The target is 50S ribosomal protein L25 from an Acidobacteriota bacterium, possibly just one domain of it.

Target sequence: MEPQEVIVRRAAKEITGKQKVAIGPGIPELVRQAVPPGTQVFRIDDRSARIPGLKMAVVEAAEVSQAGDLCVKPDARYAEIQAEEWVAVTMLSDPSGNPKIVRKCHSHVSRPRCVTKIITEKGVIEVTDKGLVLIEVRPGVATDDVKKETGASLHIADDLKLMEL

Starting binder sequence: STTEEELEALEREAEALLREFEALLREITRKYGYGSPAARKYREYRDIVYKLIGKARKYKREGKKKQQKFYLEHIILFLQELIAEQRA

Backbone model:
């Protein structure tokens, strides 16, 4: 199963049919195609700040910090978007092998301290006030492999589960 | 024993790799039928391995044995990665 397919399948499980969801460019476009019919899905653009009642934003991150800072390129005025939950989707590493989940973002923070869940090709990481916690791992992946590719301290949940795909 | 004959040899090696991934999904549903593309992607990876074999048969009826050995060792490495990606 291809890495992007893992992310798309898992992220689609976050979306229920009656809620308004905003999606960023990239991987979230594919998630849009996998959600239940009738889901109200809005593309993030220059007008997204005016969408009331957004339950969730699903965004492909350039980086996510251990504090839940979101770095997206290009920035689409993310700080102005009001959504109850922010879910980041990303590969663990960029094409150069650098981690995308980091202690501190290397570039402009698009929206600080907003991400609570990060969905990757190898697992699902929750952002908590006590740091990053791996709560699910892809079937067949070792937790140490996730730790190696995470650029910040990663705790393993006591009740670690397998990703639902 | 070590965990009940290592959880019955990881439940007879995840039921012989789910009957060798259901006989290569009935030979890719008798060679590219039943709605193909690739028999609706291995009948969505055999319903993602029958929801990770009933969450390892609900942690084998809640004797849990380290979450039934962490879902039969990731359902034997995700049916040995979907039988080597359909014998690619």
């Amino acid at each position: 199963m291809e890495p992007q397919e893992v992310i798309v399948r898992r992220a689609a499980k976050e979306i229920t049919g009656k809620q308004k969801v905003a999606i960023g460019p990239g991987i979230p476009e594919l998630v849009r195609q996998a959600v239940p019919p009738g889901t109200q899905v809005f593309r993030i653009d220059d007008r997204s700040a005016r969408i009331p009642g957004l339950k969730m934003a699903v965004v492909e991150a350039a980086e996510v910090s251990q504090a839940g800072d979101l770095c997206v390129k290009p920035d689409a005025r993310y700080a102005e978007i009001q959504a109850e939950e922010w879910v980041a989707v990303t590969m663990l590493s960029d094409p150069s092998g650098n981690p995308k989940i980091v202690r501190k973002c290397h570039s402009h923070v698009s929206r600080p301290r907003c991400v609570t869940k990060i969905i990757t090709e190898k697992g699902v990481i929750e952002v908590t006030d006590k740091g990053l916690v791996l709560i699910e791992v892809r079937p067949g992946v070792a937790t140490d492999d996730v730790k190696k590719e995470t650029g910040a301290s990663l705790h393993i949940a006591d009740d670690l589960k397998l990703m639902e795909l | 024993s070590t965990t009940e004959e290592e959880l019955e040899a990881l439940e007879r090696e995840a039921e012989a790799l789910l009957r060798e991934f259901e006989a290569l999904l009935r030979e890719i549903t008798r060679k590219y039928g039943y709605g193909s593309p690739a028999a609706r992607k291995y009948r969505e990876y055999r319903d993602i391995v029958y929801k990770l074999i009933g969450k390892a048969r609900k942690y084998k009826r809640e004797g849990k044995k380290k979450q039934q050995k962490f879902y039969l060792e990731h359902i034997i490495l995700f049916l040995q990665e979907l039988i080597a990606e359909q014998r690619a």

Every structure and every effect on binding described here is a computed prediction, not a measurement.

## Step 1: Y71F and E81D

Y71F and E81D, both in binder helix 3, together score far below the starting design, which remains the parent. In the parent, Tyr71 packs against target Leu162, while Glu81 forms a salt bridge with target Arg138 and a hydrogen bond to the Met1 backbone. The variant has no reliable pose, so its contacts are unknown. Phenylalanine lacks the hydroxyl and aspartate has a shorter reach, and either could matter.

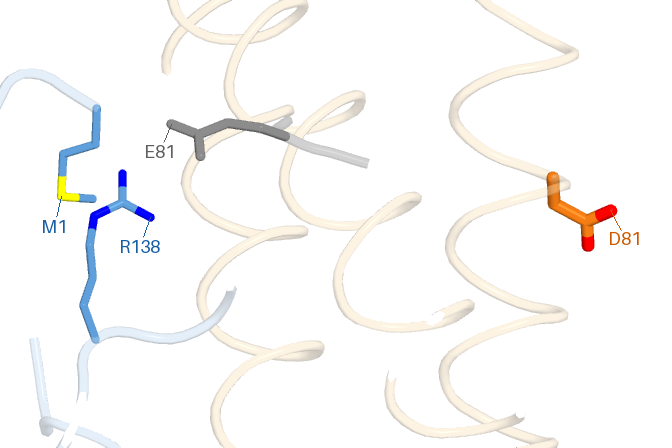
E81D overlaid on the parent's pose near target Met1 and Arg138, with the old side chain gray, the new one orange and target residues blue. The close-ups each come from a single predicted structure, whose polar contacts are dashed; the text follows the consensus of the predictions, so the two can differ.

## Step 2: K41L, K55M and F78Q

With K41L and K55M in helix 2 and F78Q in helix 3, the design ranks far worse and cannot be placed confidently. The parent's Lys41 only grazes target Glu5, but Lys55 pairs with Glu164 and Phe78 rests on Met1 and Pro139. Losing a charge pair and making a hydrophobic contact polar are both plausible costs.

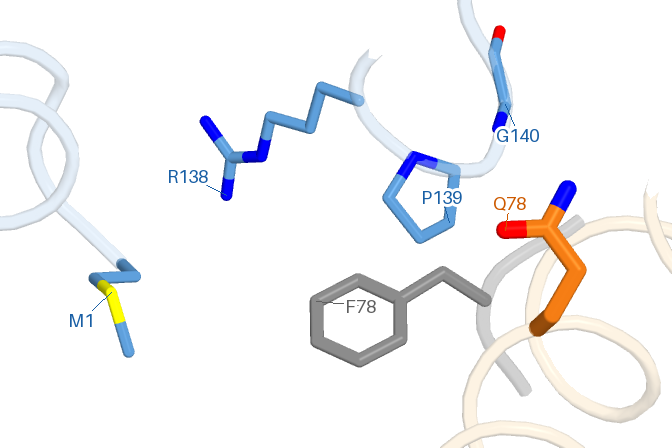
F78Q beside target Met1, Arg138, Pro139 and Gly140.

## Step 3: F78W and E85F

The helix 3 pair F78W and E85F is expected to hurt greatly. Tryptophan may be too bulky for Phe78's place on target Met1 and Pro139, and phenylalanine's side chain cannot make Glu85's hydrogen bond to the Met1 backbone. No dependable pose emerges to separate these possibilities.

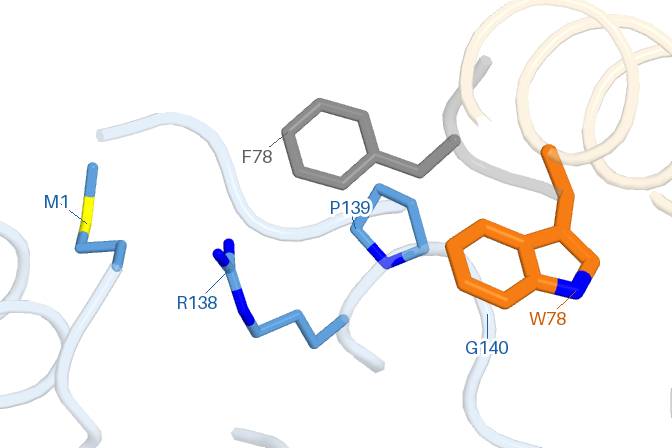
F78W beside target Met1, Arg138, Pro139 and Gly140.

## Step 4: I48Q, H74G and Q86M

Combining I48Q, H74G and Q86M scores far below the parent, with uncertain placement. Ile48, in helix 2, packs on target Leu165. His74, in helix 3, lies against Pro139, Gly140 and Leu162 and hydrogen-bonds to the Gly140 backbone, while Gln86 has no stable contact. Glycine removes the histidine side chain and tends to weaken helices, making it a suspect, although the polar glutamine at 48 may contribute.

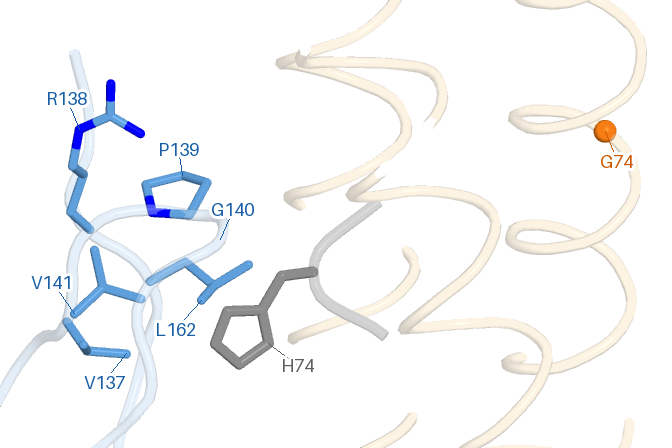
H74G overlaid on the parent's pose near target Pro139, Gly140 and Leu162.

## Step 5: R30Y, I48Q and F78Y

R30Y, I48Q and F78Y rank far worse as a group and yield no trustworthy pose. Arg30, in helix 1, has no lasting target contact, whereas the other mutations add polar groups where Ile48 meets target Leu165 and Phe78 meets Met1 and Pro139. Every replacement of Phe78 so far has accompanied a large drop, but never as the only mutation.

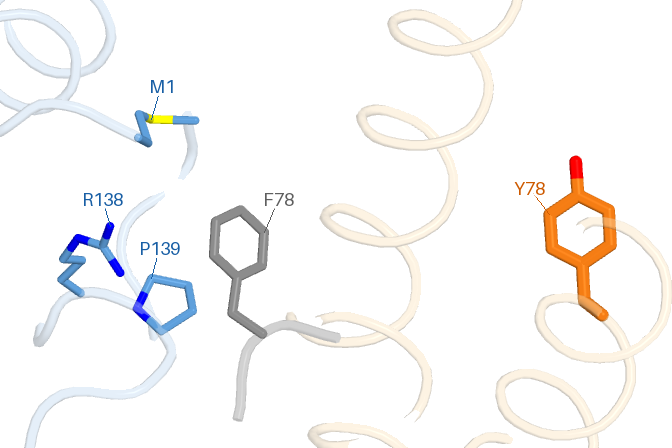
F78Y overlaid on the parent's pose near target Met1, Arg138 and Pro139.

## Step 6: F70L and H74N

F70L with H74N, both in helix 3, scores above the parent and takes its place. Leu70 keeps phenylalanine's contacts with target Leu160, Lys161 and Leu162. Asn74 still packs on Pro139 and Leu162, and now hydrogen-bonds to the backbone of Val141 as well as Gly140. A compact amide suits exposed loop backbone, which may explain the gain, though neither mutation is tested alone.

The pose also shifts. Binder Ile48 and Leu52 gain packing on target Gly140, and Lys51 gains a salt bridge with Asp145. Binder Glu44 loses its salt bridge with target Arg9, and Tyr45 loses its packing on Met1 and its hydrogen bond to Glu5.

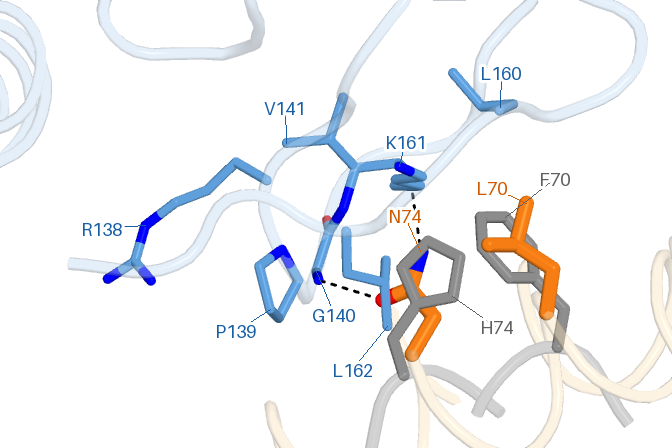
H74N and F70L with target Arg138 to Val141 and Leu160 to Leu162.

## Step 7: N74L, F78S and E81A

Making N74L, F78S and E81A along helix 3 is expected to hurt severely, and the pose becomes uncertain. Leucine cannot reproduce Asn74's hydrogen bonds to target Gly140 and Val141. Serine offers little of Phe78's packing on Pro139 and Gly140, and alanine cannot pair with Arg138 as Glu81 does. The drop may reflect any of these losses.

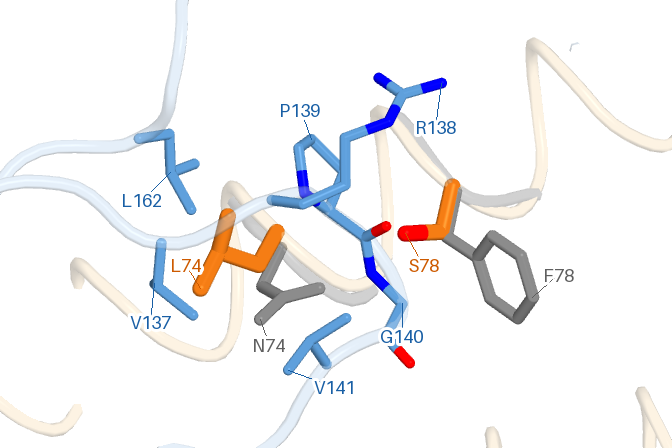
N74L and F78S overlaid on the parent's pose along target Val137 to Val141 and Leu162.

## Step 8: I48L, K55F and E85M

The variant carrying I48L, K55F and E85M ranks far worse, without a convincing pose. In the current parent, Ile48 sits on target Gly140, Lys55 pairs with Asp144, and Glu85 hydrogen-bonds to the Met1 backbone. Leucine changes the packing shape, and the other mutations put hydrophobic groups at polar contacts, a likely mismatch.

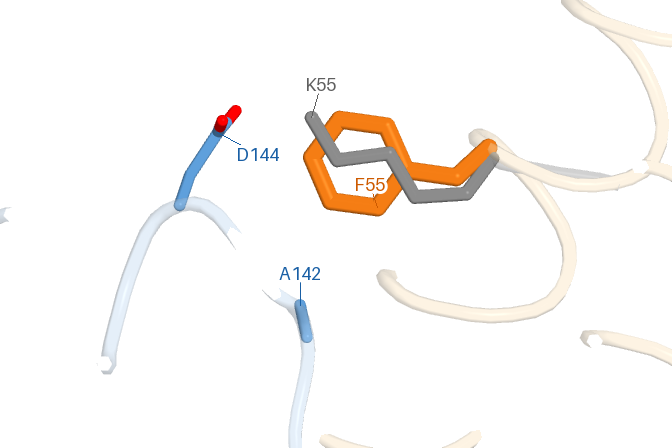
K55F overlaid on the parent's pose near target Ala142 and Asp144.

## Step 9: A14L, E27Y and E73K

A14L and E27Y in helix 1, plus E73K in helix 3, score far below the parent and leave the placement unresolved. Ala14 and Glu27 make no persistent target contact, and Glu73 just brushes target Leu162. The contacts do not explain the drop.

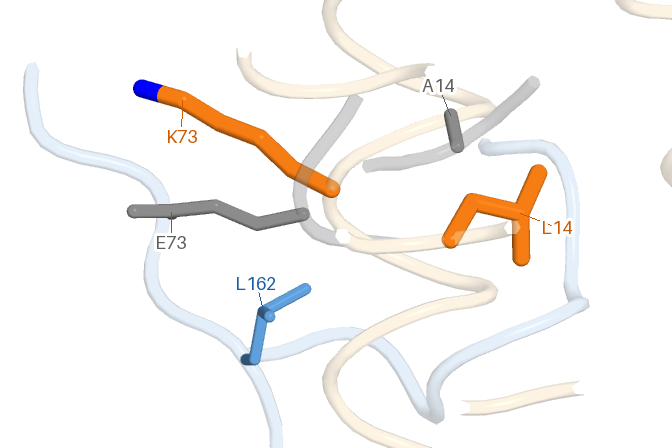
E73K and A14L, shown with target Leu162.

## Step 10: R57K and E73K

Pairing R57K with E73K is expected to hurt substantially, and no reliable pose results. Arg57, in helix 2, has no steady partner on the target, and lysine keeps its charge. E73K reverses a charge at the interface edge near target Leu162, but that marginal contact offers no clear cause.

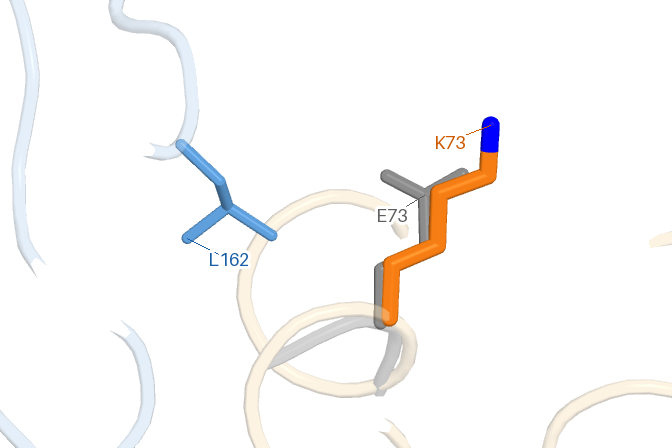
E73K overlaid on the parent's pose near target Leu162.

## Step 11: T29S and Q68E

T29S in helix 1 and Q68E in helix 3 rank far worse together, with an uncertain pose. One removes a methyl group and the other adds negative charge. Neither original residue consistently touches the target, so the reason is unclear.

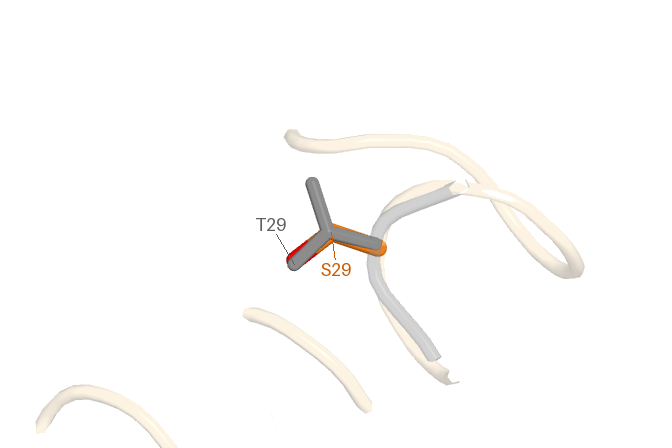
T29S overlaid on the parent's pose, with no target residue close enough to draw.

## Step 12: T2I and T29S

With T2I and T29S, the binder scores far below the parent and has no confident placement. Thr2, in the N-terminal loop, lacks regular target contact, as does Thr29. T29S is shared with the previous step, but is not isolated in either.

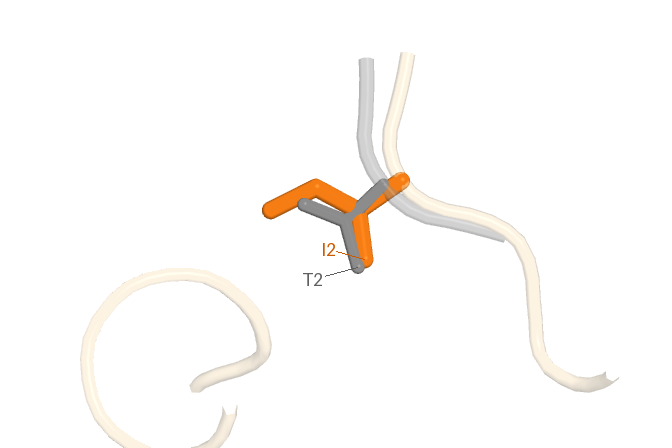
T2I overlaid on the parent's pose, with no target residue in drawing range.

## Step 13: Y50R and R87E

Y50R in helix 2 and R87E in helix 3 are jointly expected to hurt a great deal, and the pose is unreliable. An aromatic residue becomes charged and a positive residue becomes negative. Neither position holds a target contact in the parent, so any effect is presumably indirect.

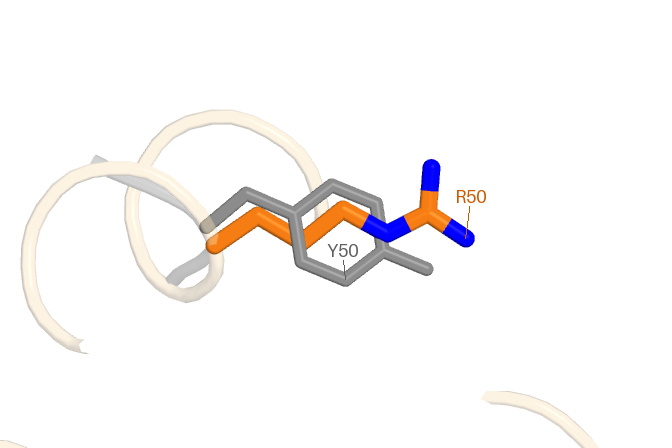
Y50R overlaid on the parent's pose, with no target residue near enough to show.

## Step 14: T2I, D47N and E73K

T2I, D47N and E73K together rank far better, and this variant becomes the parent. Positions 2 and 47, the latter in helix 2, have no steady target contact before or after. Lys73 grazes target Leu162 just as glutamate did, while the unchanged binder Leu77 gains packing on Leu162.

The mutated residues' contacts do not account for so large a gain. The binder becomes more positive, which might suit the nearby target Asp144 and Asp145, but T2I and E73K each appeared in much poorer variants. D47N is the only new mutation, yet without a test alone it cannot take the credit.

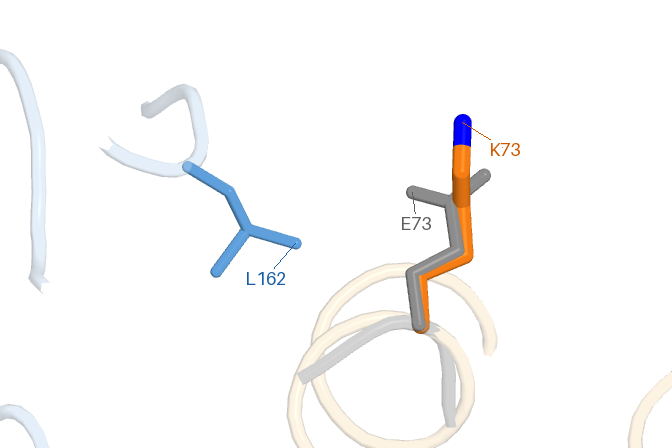
E73K beside target Leu162.

## Step 15: K55Y and L70R

K55Y with L70R scores far below the new parent and gives no dependable pose. Tyrosine cannot keep Lys55's salt bridge with target Asp144, and arginine brings a charge to where Leu70 packs on Leu160 and Leu162. Either mismatch could be responsible.

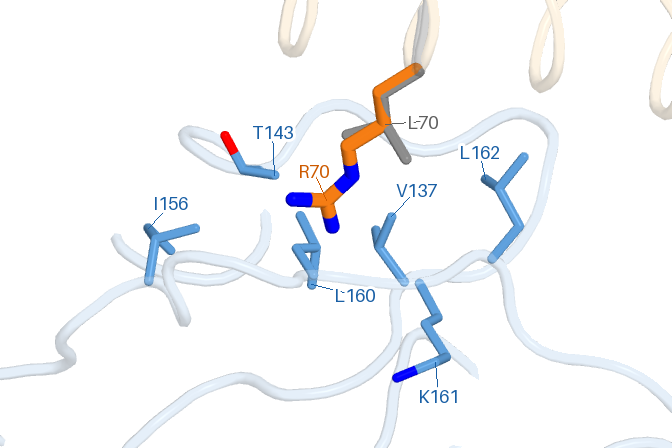
L70R overlaid on the parent's pose near target Leu160, Lys161 and Leu162.

## The resulting design

The best design comes from step 14 and carries T2I, D47N, L70 from F70L, E73K and H74N. It ranks far better than the start, with a confidently predicted interface.

Final binder sequence: SITEEELEALEREAEALLREFEALLREITRKYGYGSPAARKYREYRNIVYKLIGKARKYKREGKKKQQKLYLKNIILFLQELIAEQRA

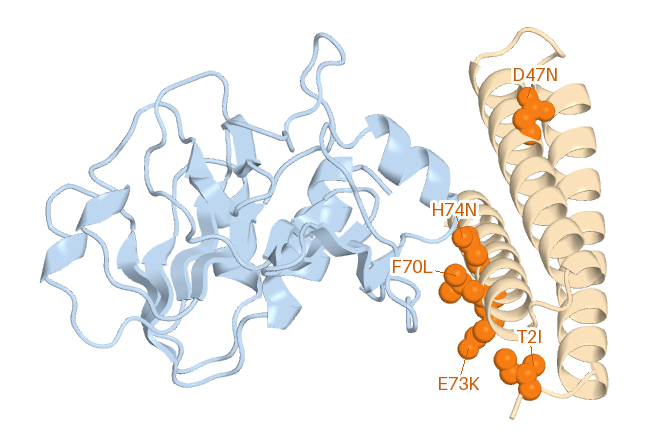
The final complex, with the target pale blue, the binder pale orange and side chains that differ from the start as orange spheres.

## What this target wants

The predictions favor helices 2 and 3 of the binder covering the target's Arg138 to Ala142 loop and neighboring Leu160 and Leu162. Asparagine at binder position 74 hydrogen-bonds to the Gly140 and Val141 backbone. Hydrophobic side chains surround it: Ile48 on Gly140, Leu52 on Gly140 and Ala142, Leu70 on Leu160 and Leu162, Leu77 on Pro139 and Leu162, and Phe78 on Pro139 and Gly140. Tyr71 packs on Ala142 and hydrogen-bonds to Thr143.

Around this patch, the predictions favor complementary polar groups. Binder Lys51 and Lys55 pair with target Asp145 and Asp144, although Lys51 also lies near the like-charged Lys148. Binder Glu81 pairs with Arg138, while Lys66 and Glu85 hydrogen-bond to the backbones of Asp158 and Met1, respectively.

The predictions disfavor variants that replace Phe78, put polar or charged groups at 48 or 70, put glycine or leucine at 74, remove the charge at 55 or 85, or shorten Glu81. These mutations all came in combinations, so each warning is tentative. Positions outside the interface also need care, since changes there accompany large predicted swings in both directions.